# Nanobody variants against a DUF4440 domain-containing protein

Target, a DUF4440 domain-containing protein from Rhodobacterales: MLYEKLKKAWDQADVDAYKALHHEDFTFTFHSTGRVMTRDDMTDQSMKGMMMTVKNTHQRCIYENDDILVEHAFSEFPSGDKEAVMMVSLKKDGLIWRTETGATPV

Starting nanobody, numbered sequentially along its chain: EVQLVESGGGLVQPGGSLTLSCAASGFLFIVYDFAWYRQAPGKKRELVAGVTTSGSTEYMDSVKGRFTISRDNAKNSVYLQMNSLRAEDTAVYYCAAQPMPFGQKEYWGQGTLVTVSS

Predicted structure:
């Protein structure tokens, strides 16, 4: 189960462990802009800063199997803005491969 | 409150140069990716250039080799150096902070007008 491993790595601000749970061809698409984030975009500076500043509450795994992971959390970003974030990740070779989010301002 | 304030726009002749600046405040600048977008009248807003937290850059094909995006983390500022300007570069240019990974909230400036005219 990748959910517990991802959460542990995030909570420990362990960028290498978090990144290693993602497929080498991983992408995340920002729907508002169409920009694509790749695994190489997960730099120590950006990820450590995010892990130390984003406050997640009521985190839960809605569903996980061999093909998919579905999560929900309330995230407060470094700007002070809060979002209810639904995150869906497809798996490839047992790793996170394609992630999409829907986010509602709260 | 996040604020992005663009400056440096104006009227310039074809072949000229301008430097756009974007001053950012109200968030932890170093953890955000930034981009410049532009919108000409009657057209869709389009990505011009982007810069990541690591300094990696991307450019739309028509500006490659003419425009350079940069960021200065000490000054919380993003720049767009525009060289060899053409009439088709005429647009309102917007600075944007991209959403944090896995979030969807974007932040935009109000824009600065660049007019390229002989």

All structures and outcomes here were computed predictions, with no experimental check.

## Round 1: Pro101Leu

Pro101, in the binder's CDR3 loop, rested against target Met37 and Met50. Pro101Leu appeared to leave predicted affinity lower than that of the parent, here the starting design. The variant could not be placed reliably on the target, so the cause was unclear.

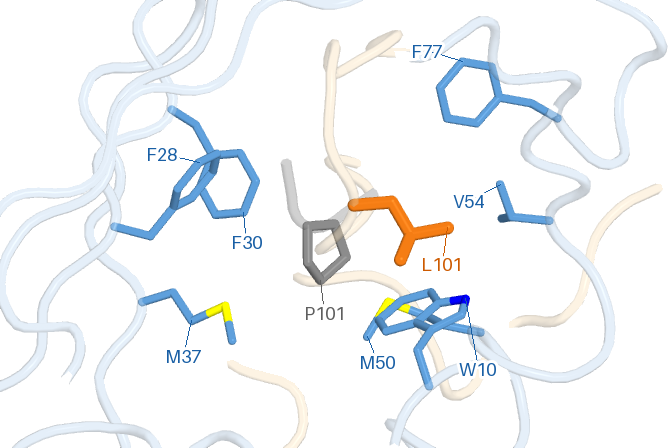
Pro101Leu near target Phe30, Met37 and Met50, with the old side chain gray, the new one orange and target residues blue. Dashes in these pictures mark polar contacts in a single prediction; only those that persist from model to model count as bonds in the text.

## Round 2: Pro101Ala

A small alanine replaced the same proline beside the two target methionines. Pro101Ala weakened predicted binding. No dependable pose emerged, but alanine may have given up both nonpolar contact and backbone rigidity.

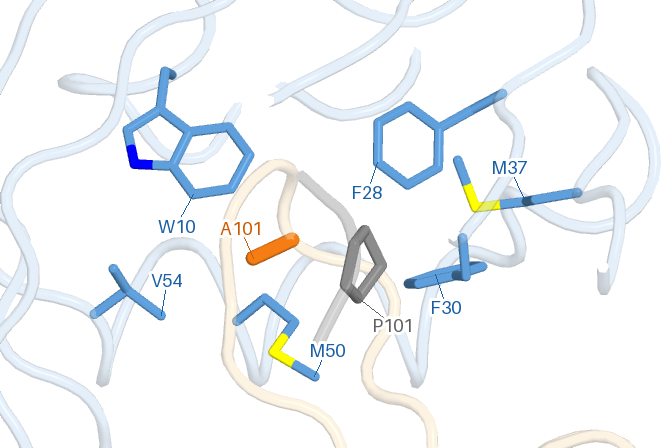
Pro101Ala with target Trp10, Phe30, Met37 and Met50.

## Round 3: Pro101Trp and Tyr107His

Pro101Trp was paired with Tyr107His, at a CDR3 tyrosine that lay against and hydrogen-bonded to target Ser79 and Asp81. Of parent and variant, the better predicted binder was the parent. The binding geometry was uncertain, and neither mutation could be blamed alone.

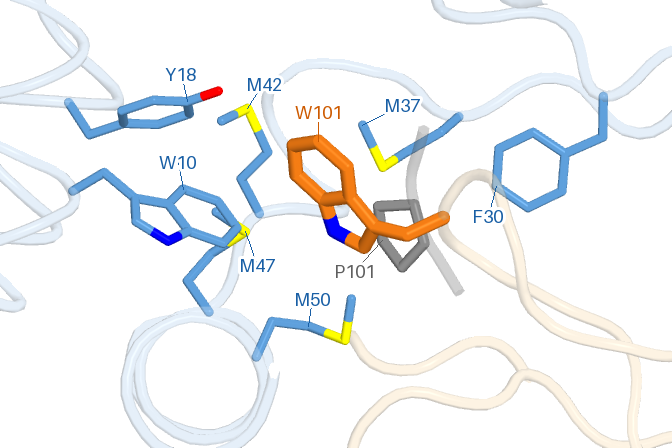
Pro101Trp with target Trp10, Tyr18, Met42 and Met47.

## Round 4: Ile30Thr and Val31Ala

In CDR1, Ile30 grazed target Gln45, and Val31 sat against target Gly49. When Ile30Thr and Val31Ala went into the binder, predicted affinity fell. The pose was unresolved, though together they may have removed useful nonpolar surface facing the target helix.

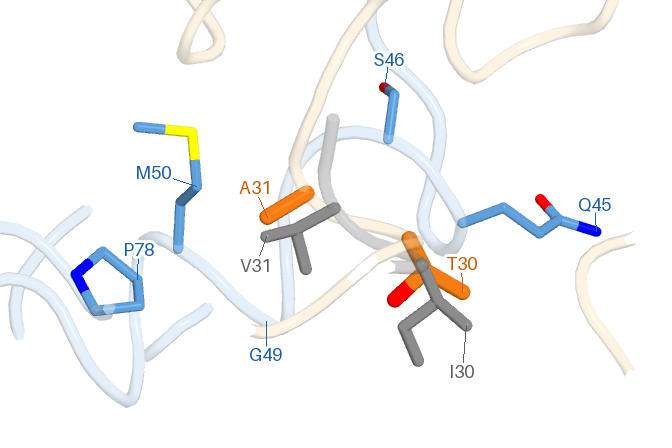
Ile30Thr and Val31Ala with target Gln45, Ser46 and Gly49.

## Round 5: Phe27Thr and Glu106Lys

Phe27 in CDR1 touched target Ser79, while Glu106 in CDR3 hydrogen-bonded to target Ser32. Phe27Thr with Glu106Lys seemed to leave computed affinity lower. No reliable complex was obtained, and the lost ring could not be separated from the charge reversal.

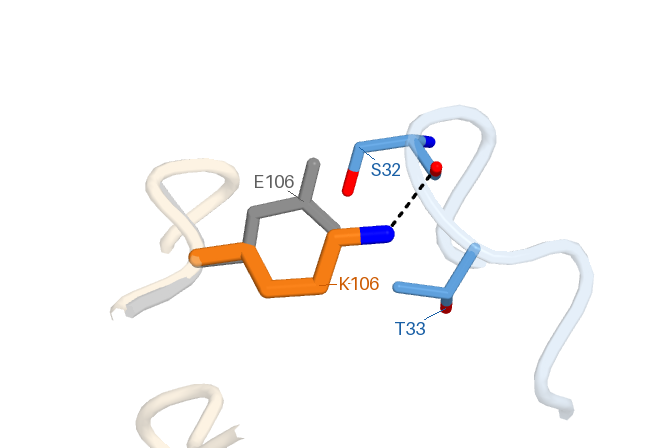
Glu106Lys with target Ser32 and Thr33.

## Round 6: Tyr32His

Tyr32 in CDR1 only brushed target Phe77, Pro78 and Ser79. Tyr32His had no clear effect on predicted binding and was not kept. The histidine made no consistent contact, suggesting that this position contributed little.

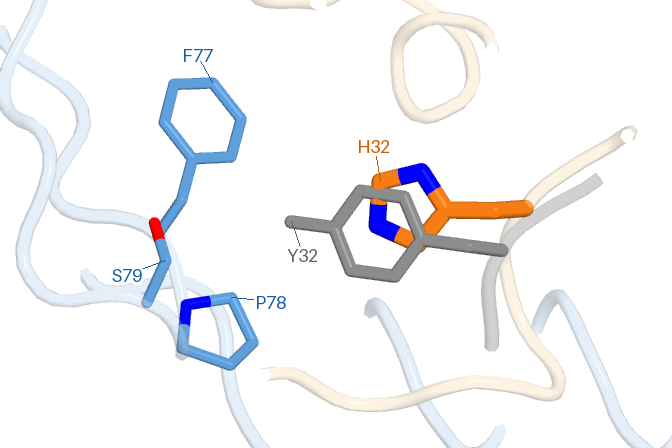
Tyr32His with target Phe77, Pro78 and Ser79.

## Round 7: Gly103Asp

Gly103 in CDR3 lay just within reach of target Phe28, Phe30, Phe77, Glu83 and Thr101. Between the parent and the Gly103Asp variant, the prediction favored the parent. The variant had no trustworthy pose, but a carboxylate probably fitted poorly among aromatic rings and another acid.

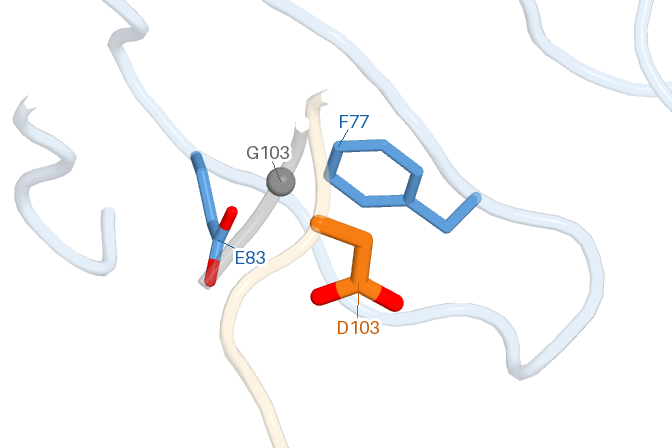
Gly103Asp with target Phe77 and Glu83.

## Round 8: Pro101Glu

Pro101Glu put a charge where the binder's proline had met target Met37 and Met50. With it in place, expected affinity fell. Its contacts could not be assigned, though burying a charge among methionines would plausibly be costly.

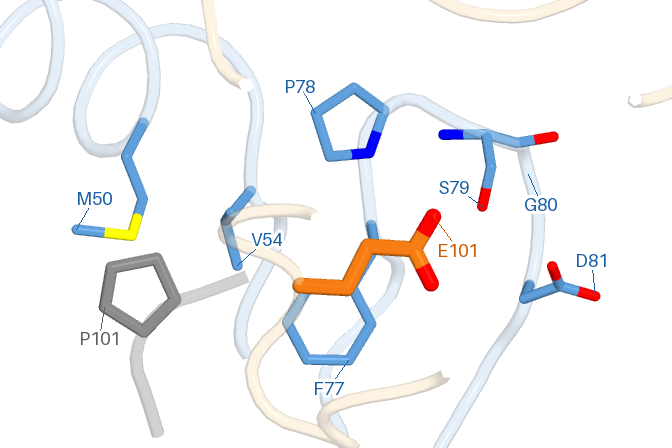
Pro101Glu laid onto the parent's pose, with target Met50, Val54 and Phe77.

## Round 9: Gln104Ser

Gln104 in CDR3 hydrogen-bonded to the target's His31 backbone and Thr101, touched its His31 and Ala103, and bonded through its own backbone to target Glu83. Gln104Ser seemed to leave predicted affinity where it was, and the parent stayed. Serine kept that backbone bond and added another hydrogen bond to Glu83, perhaps offsetting the losses.

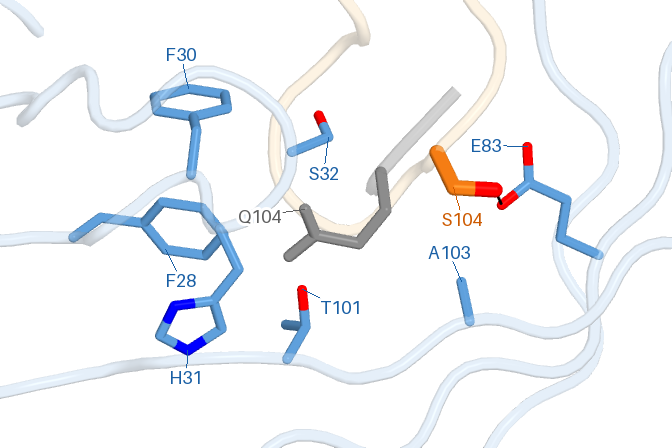
Gln104Ser with target His31, Glu83, Thr101 and Ala103.

## Round 10: Glu106Ile

Glu106Ile removed the CDR3 acid that hydrogen-bonded to target Ser32. The mutation improved predicted binding, and this variant became the parent. Ile106 and binder Pro99 both settled against target Thr33, while binder Gln104 gained contact with target Phe30 and a backbone hydrogen bond to Ser32. A branched nonpolar side chain probably suited the threonine's methyl group.

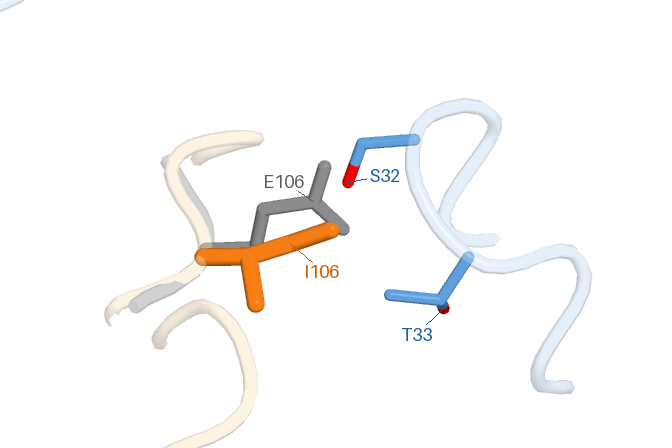
Glu106Ile with target Ser32 and Thr33.

## Round 11: Tyr107Ala

Binder Tyr107 hydrogen-bonded to target Ser79 and Asp81 and leaned on the serine. Of the new parent and the Tyr107Ala variant, the parent was by far the better predicted binder. No reliable pose remained, possibly because alanine could supply neither hydrogen bond.

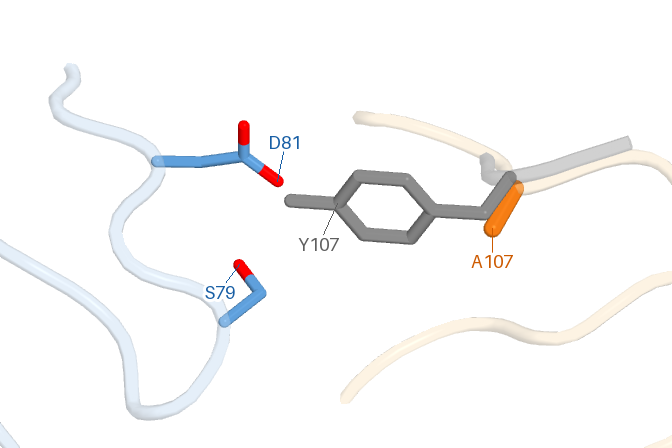
Tyr107Ala with target Ser79 and Asp81.

## Round 12: Pro101Gln

Binder Pro101 still lay against target Met37 and Met50. When Pro101Gln was introduced, modelled affinity fell. Glutamine touched target Trp10, Met50 and Val54 but not Met37, and binder Gln104 lost contact with target Phe30. A polar amide was probably a poor match for these greasy surroundings.

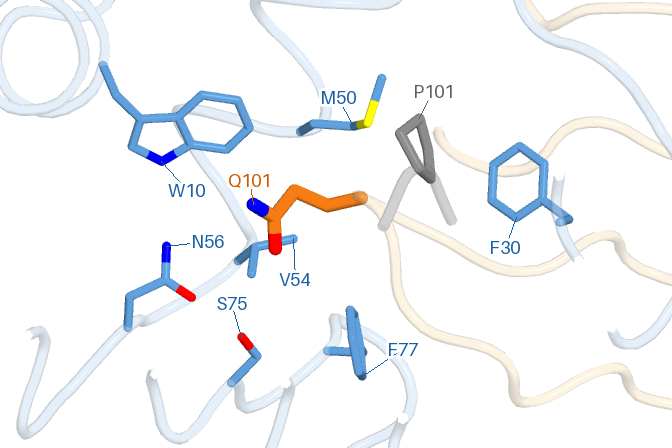
Pro101Gln with target Trp10, Met50 and Val54.

## Round 13: Ser54Ile

Ser54 in CDR2 made only glancing contact with target Thr43. Ser54Ile appeared to leave predicted affinity far lower. The variant could not be placed with confidence, and so slight a contact did not explain the drop, although isoleucine may have been too bulky or nonpolar.

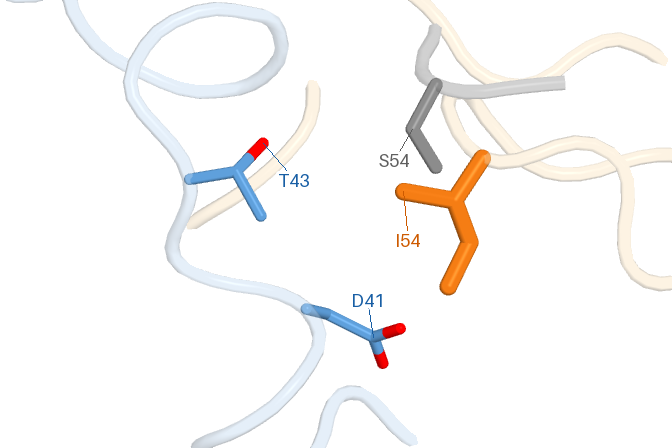
Ser54Ile with target Asp41 and Thr43.

## Round 14: Gly103Asp

Gly103Asp recurred, now on the Ile106 parent, where the glycine skimmed target Phe28, Phe30, Phe77 and Glu83. It greatly weakened predicted binding. The pose was again uncertain, with crowding and repulsion from Glu83 still plausible causes.

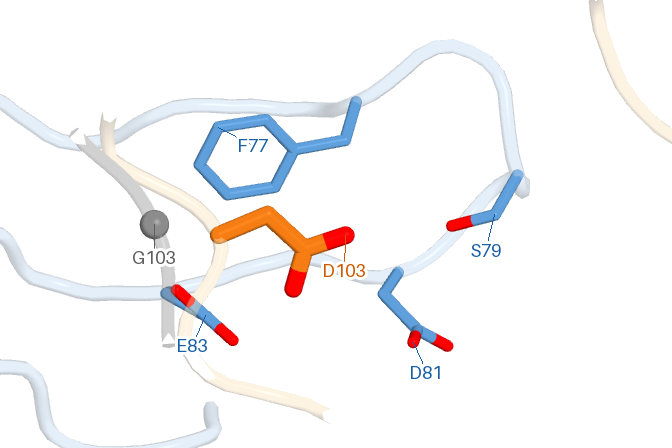
Gly103Asp with target Phe77, Ser79, Asp81 and Glu83.

## Round 15: Asp33Met

Asp33 in CDR1 formed a salt bridge with target Arg35. Of the parent and the Asp33Met variant, the better predicted binder was the variant, which was carried forward. Methionine lay against target Phe30, Arg35 and Met37, and binder Leu28, Ile30 and Val31 gained contacts along the target helix, though CDR3 lost some. The broader packing apparently outweighed the lost charge pair.

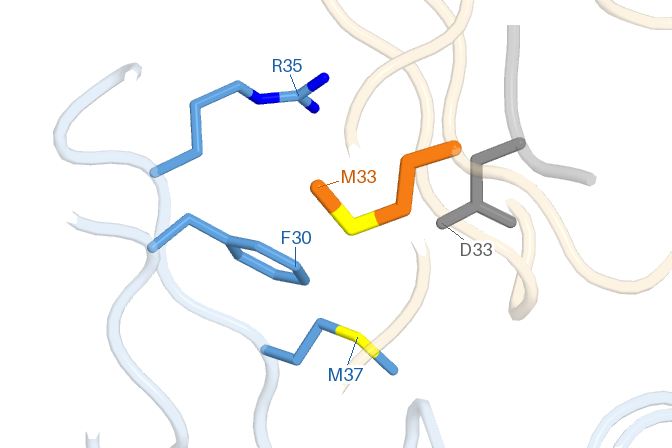
Asp33Met with target Phe30, Arg35 and Met37.

## Round 16: Tyr107Asn

Binder Tyr107 touched and hydrogen-bonded to target Ser79 and Asp81. When Tyr107Asn went in, predicted affinity held, and the parent was retained. Asparagine kept the bond to Asp81, while binder Tyr32 picked up Ser79. Hydrogen bonding may therefore have mattered more here than the ring.

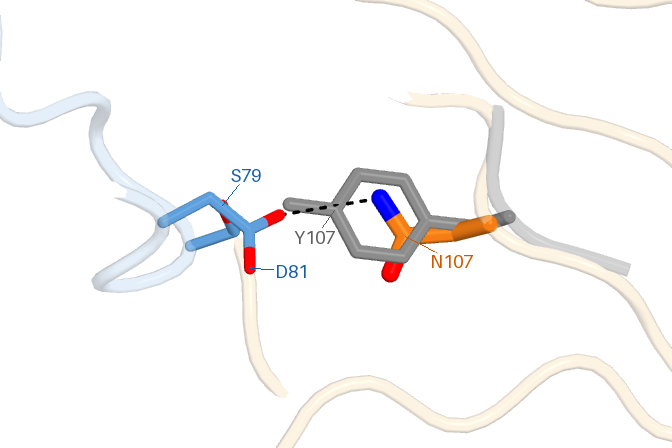
Tyr107Asn with target Ser79 and Asp81.

## Round 17: Ala35Asp

Binder Ala35, in CDR1, scarcely reached target Arg35. Ala35Asp seemed to leave computed affinity about level and was not adopted. Aspartate formed a salt bridge with the arginine, but binder Phe34 lost its backbone hydrogen bond to it, perhaps cancelling the gain.

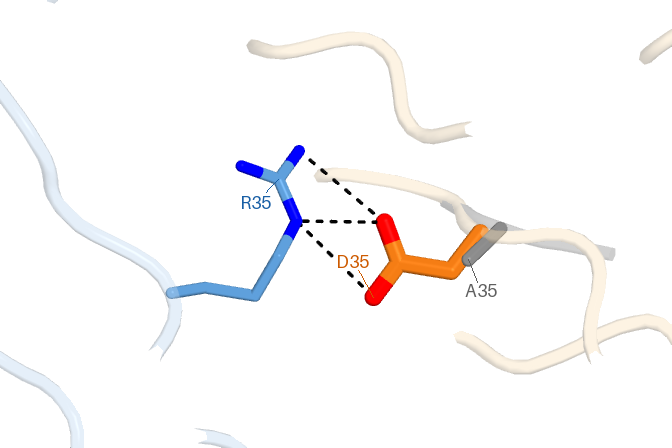
Ala35Asp with target Arg35.

## Round 18: Pro99Arg and Pro101Leu

In CDR3, Pro99 touched target Phe30, and Pro101 touched target Phe28, Phe30, Met37 and Met50. Together, Pro99Arg and Pro101Leu improved predicted binding, and both were kept.

Arginine lay along target Met50 and Phe77 and formed a salt bridge with Glu83, while leucine nestled among target Phe28, Met37, Met42 and Met47. Replacing both prolines may have let the loop refit. Leucine alone had fared worse in round 1, so its effect likely depended on Arg99 or the intervening mutations.

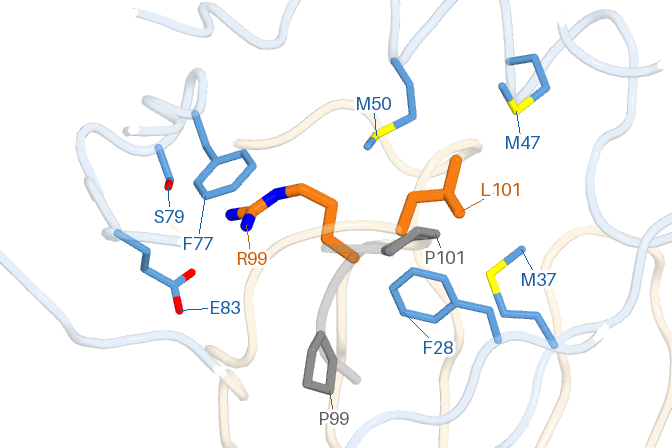
Pro99Arg and Pro101Leu with target Phe28, Met37, Met47, Met50, Phe77 and Glu83.

## Round 19: Lys105Tyr

Lys105 in CDR3 rested on target Asp81 and formed a salt bridge with it. Of the parent and the Lys105Tyr variant, neither was clearly the better predicted binder, so the parent stayed. The tyrosine's backbone hydrogen-bonded to target Glu83, and binder Arg99 took up a salt bridge with Asp81, possibly compensating.

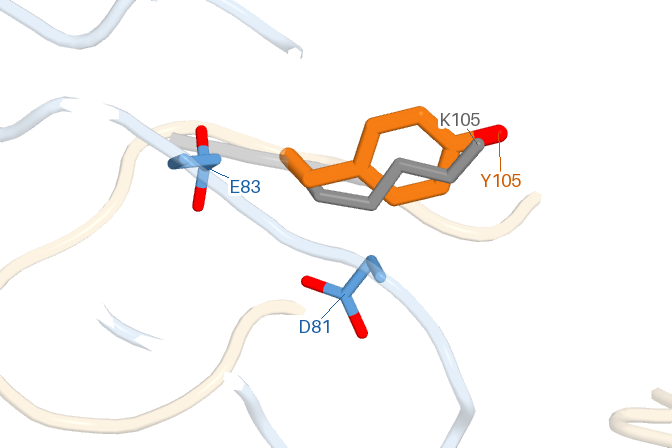
Lys105Tyr with target Asp81 and Glu83.

## The best design

The round 18 variant, carrying Asp33Met, Pro99Arg, Pro101Leu and Glu106Ile, ranked best. It had a confidently modelled interface and was predicted to bind far better than the start.

Final sequence: EVQLVESGGGLVQPGGSLTLSCAASGFLFIVYMFAWYRQAPGKKRELVAGVTTSGSTEYMDSVKGRFTISRDNAKNSVYLQMNSLRAEDTAVYYCAAQRMLFGQKIYWGQGTLVTVSS

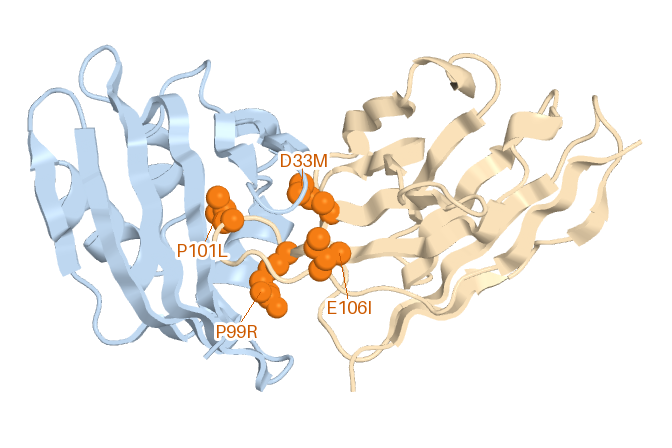
The final complex, with the target pale blue, the binder pale orange and the mutated side chains as orange spheres.

## What this target wants from a binder

The predictions favored nonpolar side chains against the target's patch of aromatic rings and methionines. Binder Met100, Leu101 and Phe102 covered it, with Met33 alongside and Ile106 on nearby target Thr33. Leu101 was favored only in company with Arg99, which reached target Glu83; while Pro99 remained, every variant replacing Pro101 ranked lower.

Around this core, the predictions favored a hydrogen-bonding tyrosine or asparagine at binder position 107, facing target Asp81, and small polar Ser54, which in the final model bonded to target Asp41. Binder positions 32, 35, 104 and 105 each tolerated the one substitution tried, and a salt bridge to target Arg35 brought no predicted advantage by itself.

The changes most strongly disfavored in the binder were aspartate in place of Gly103, isoleucine at 54 and alanine at 107. Trimming Ile30 and Val31 together was also predicted to cost affinity.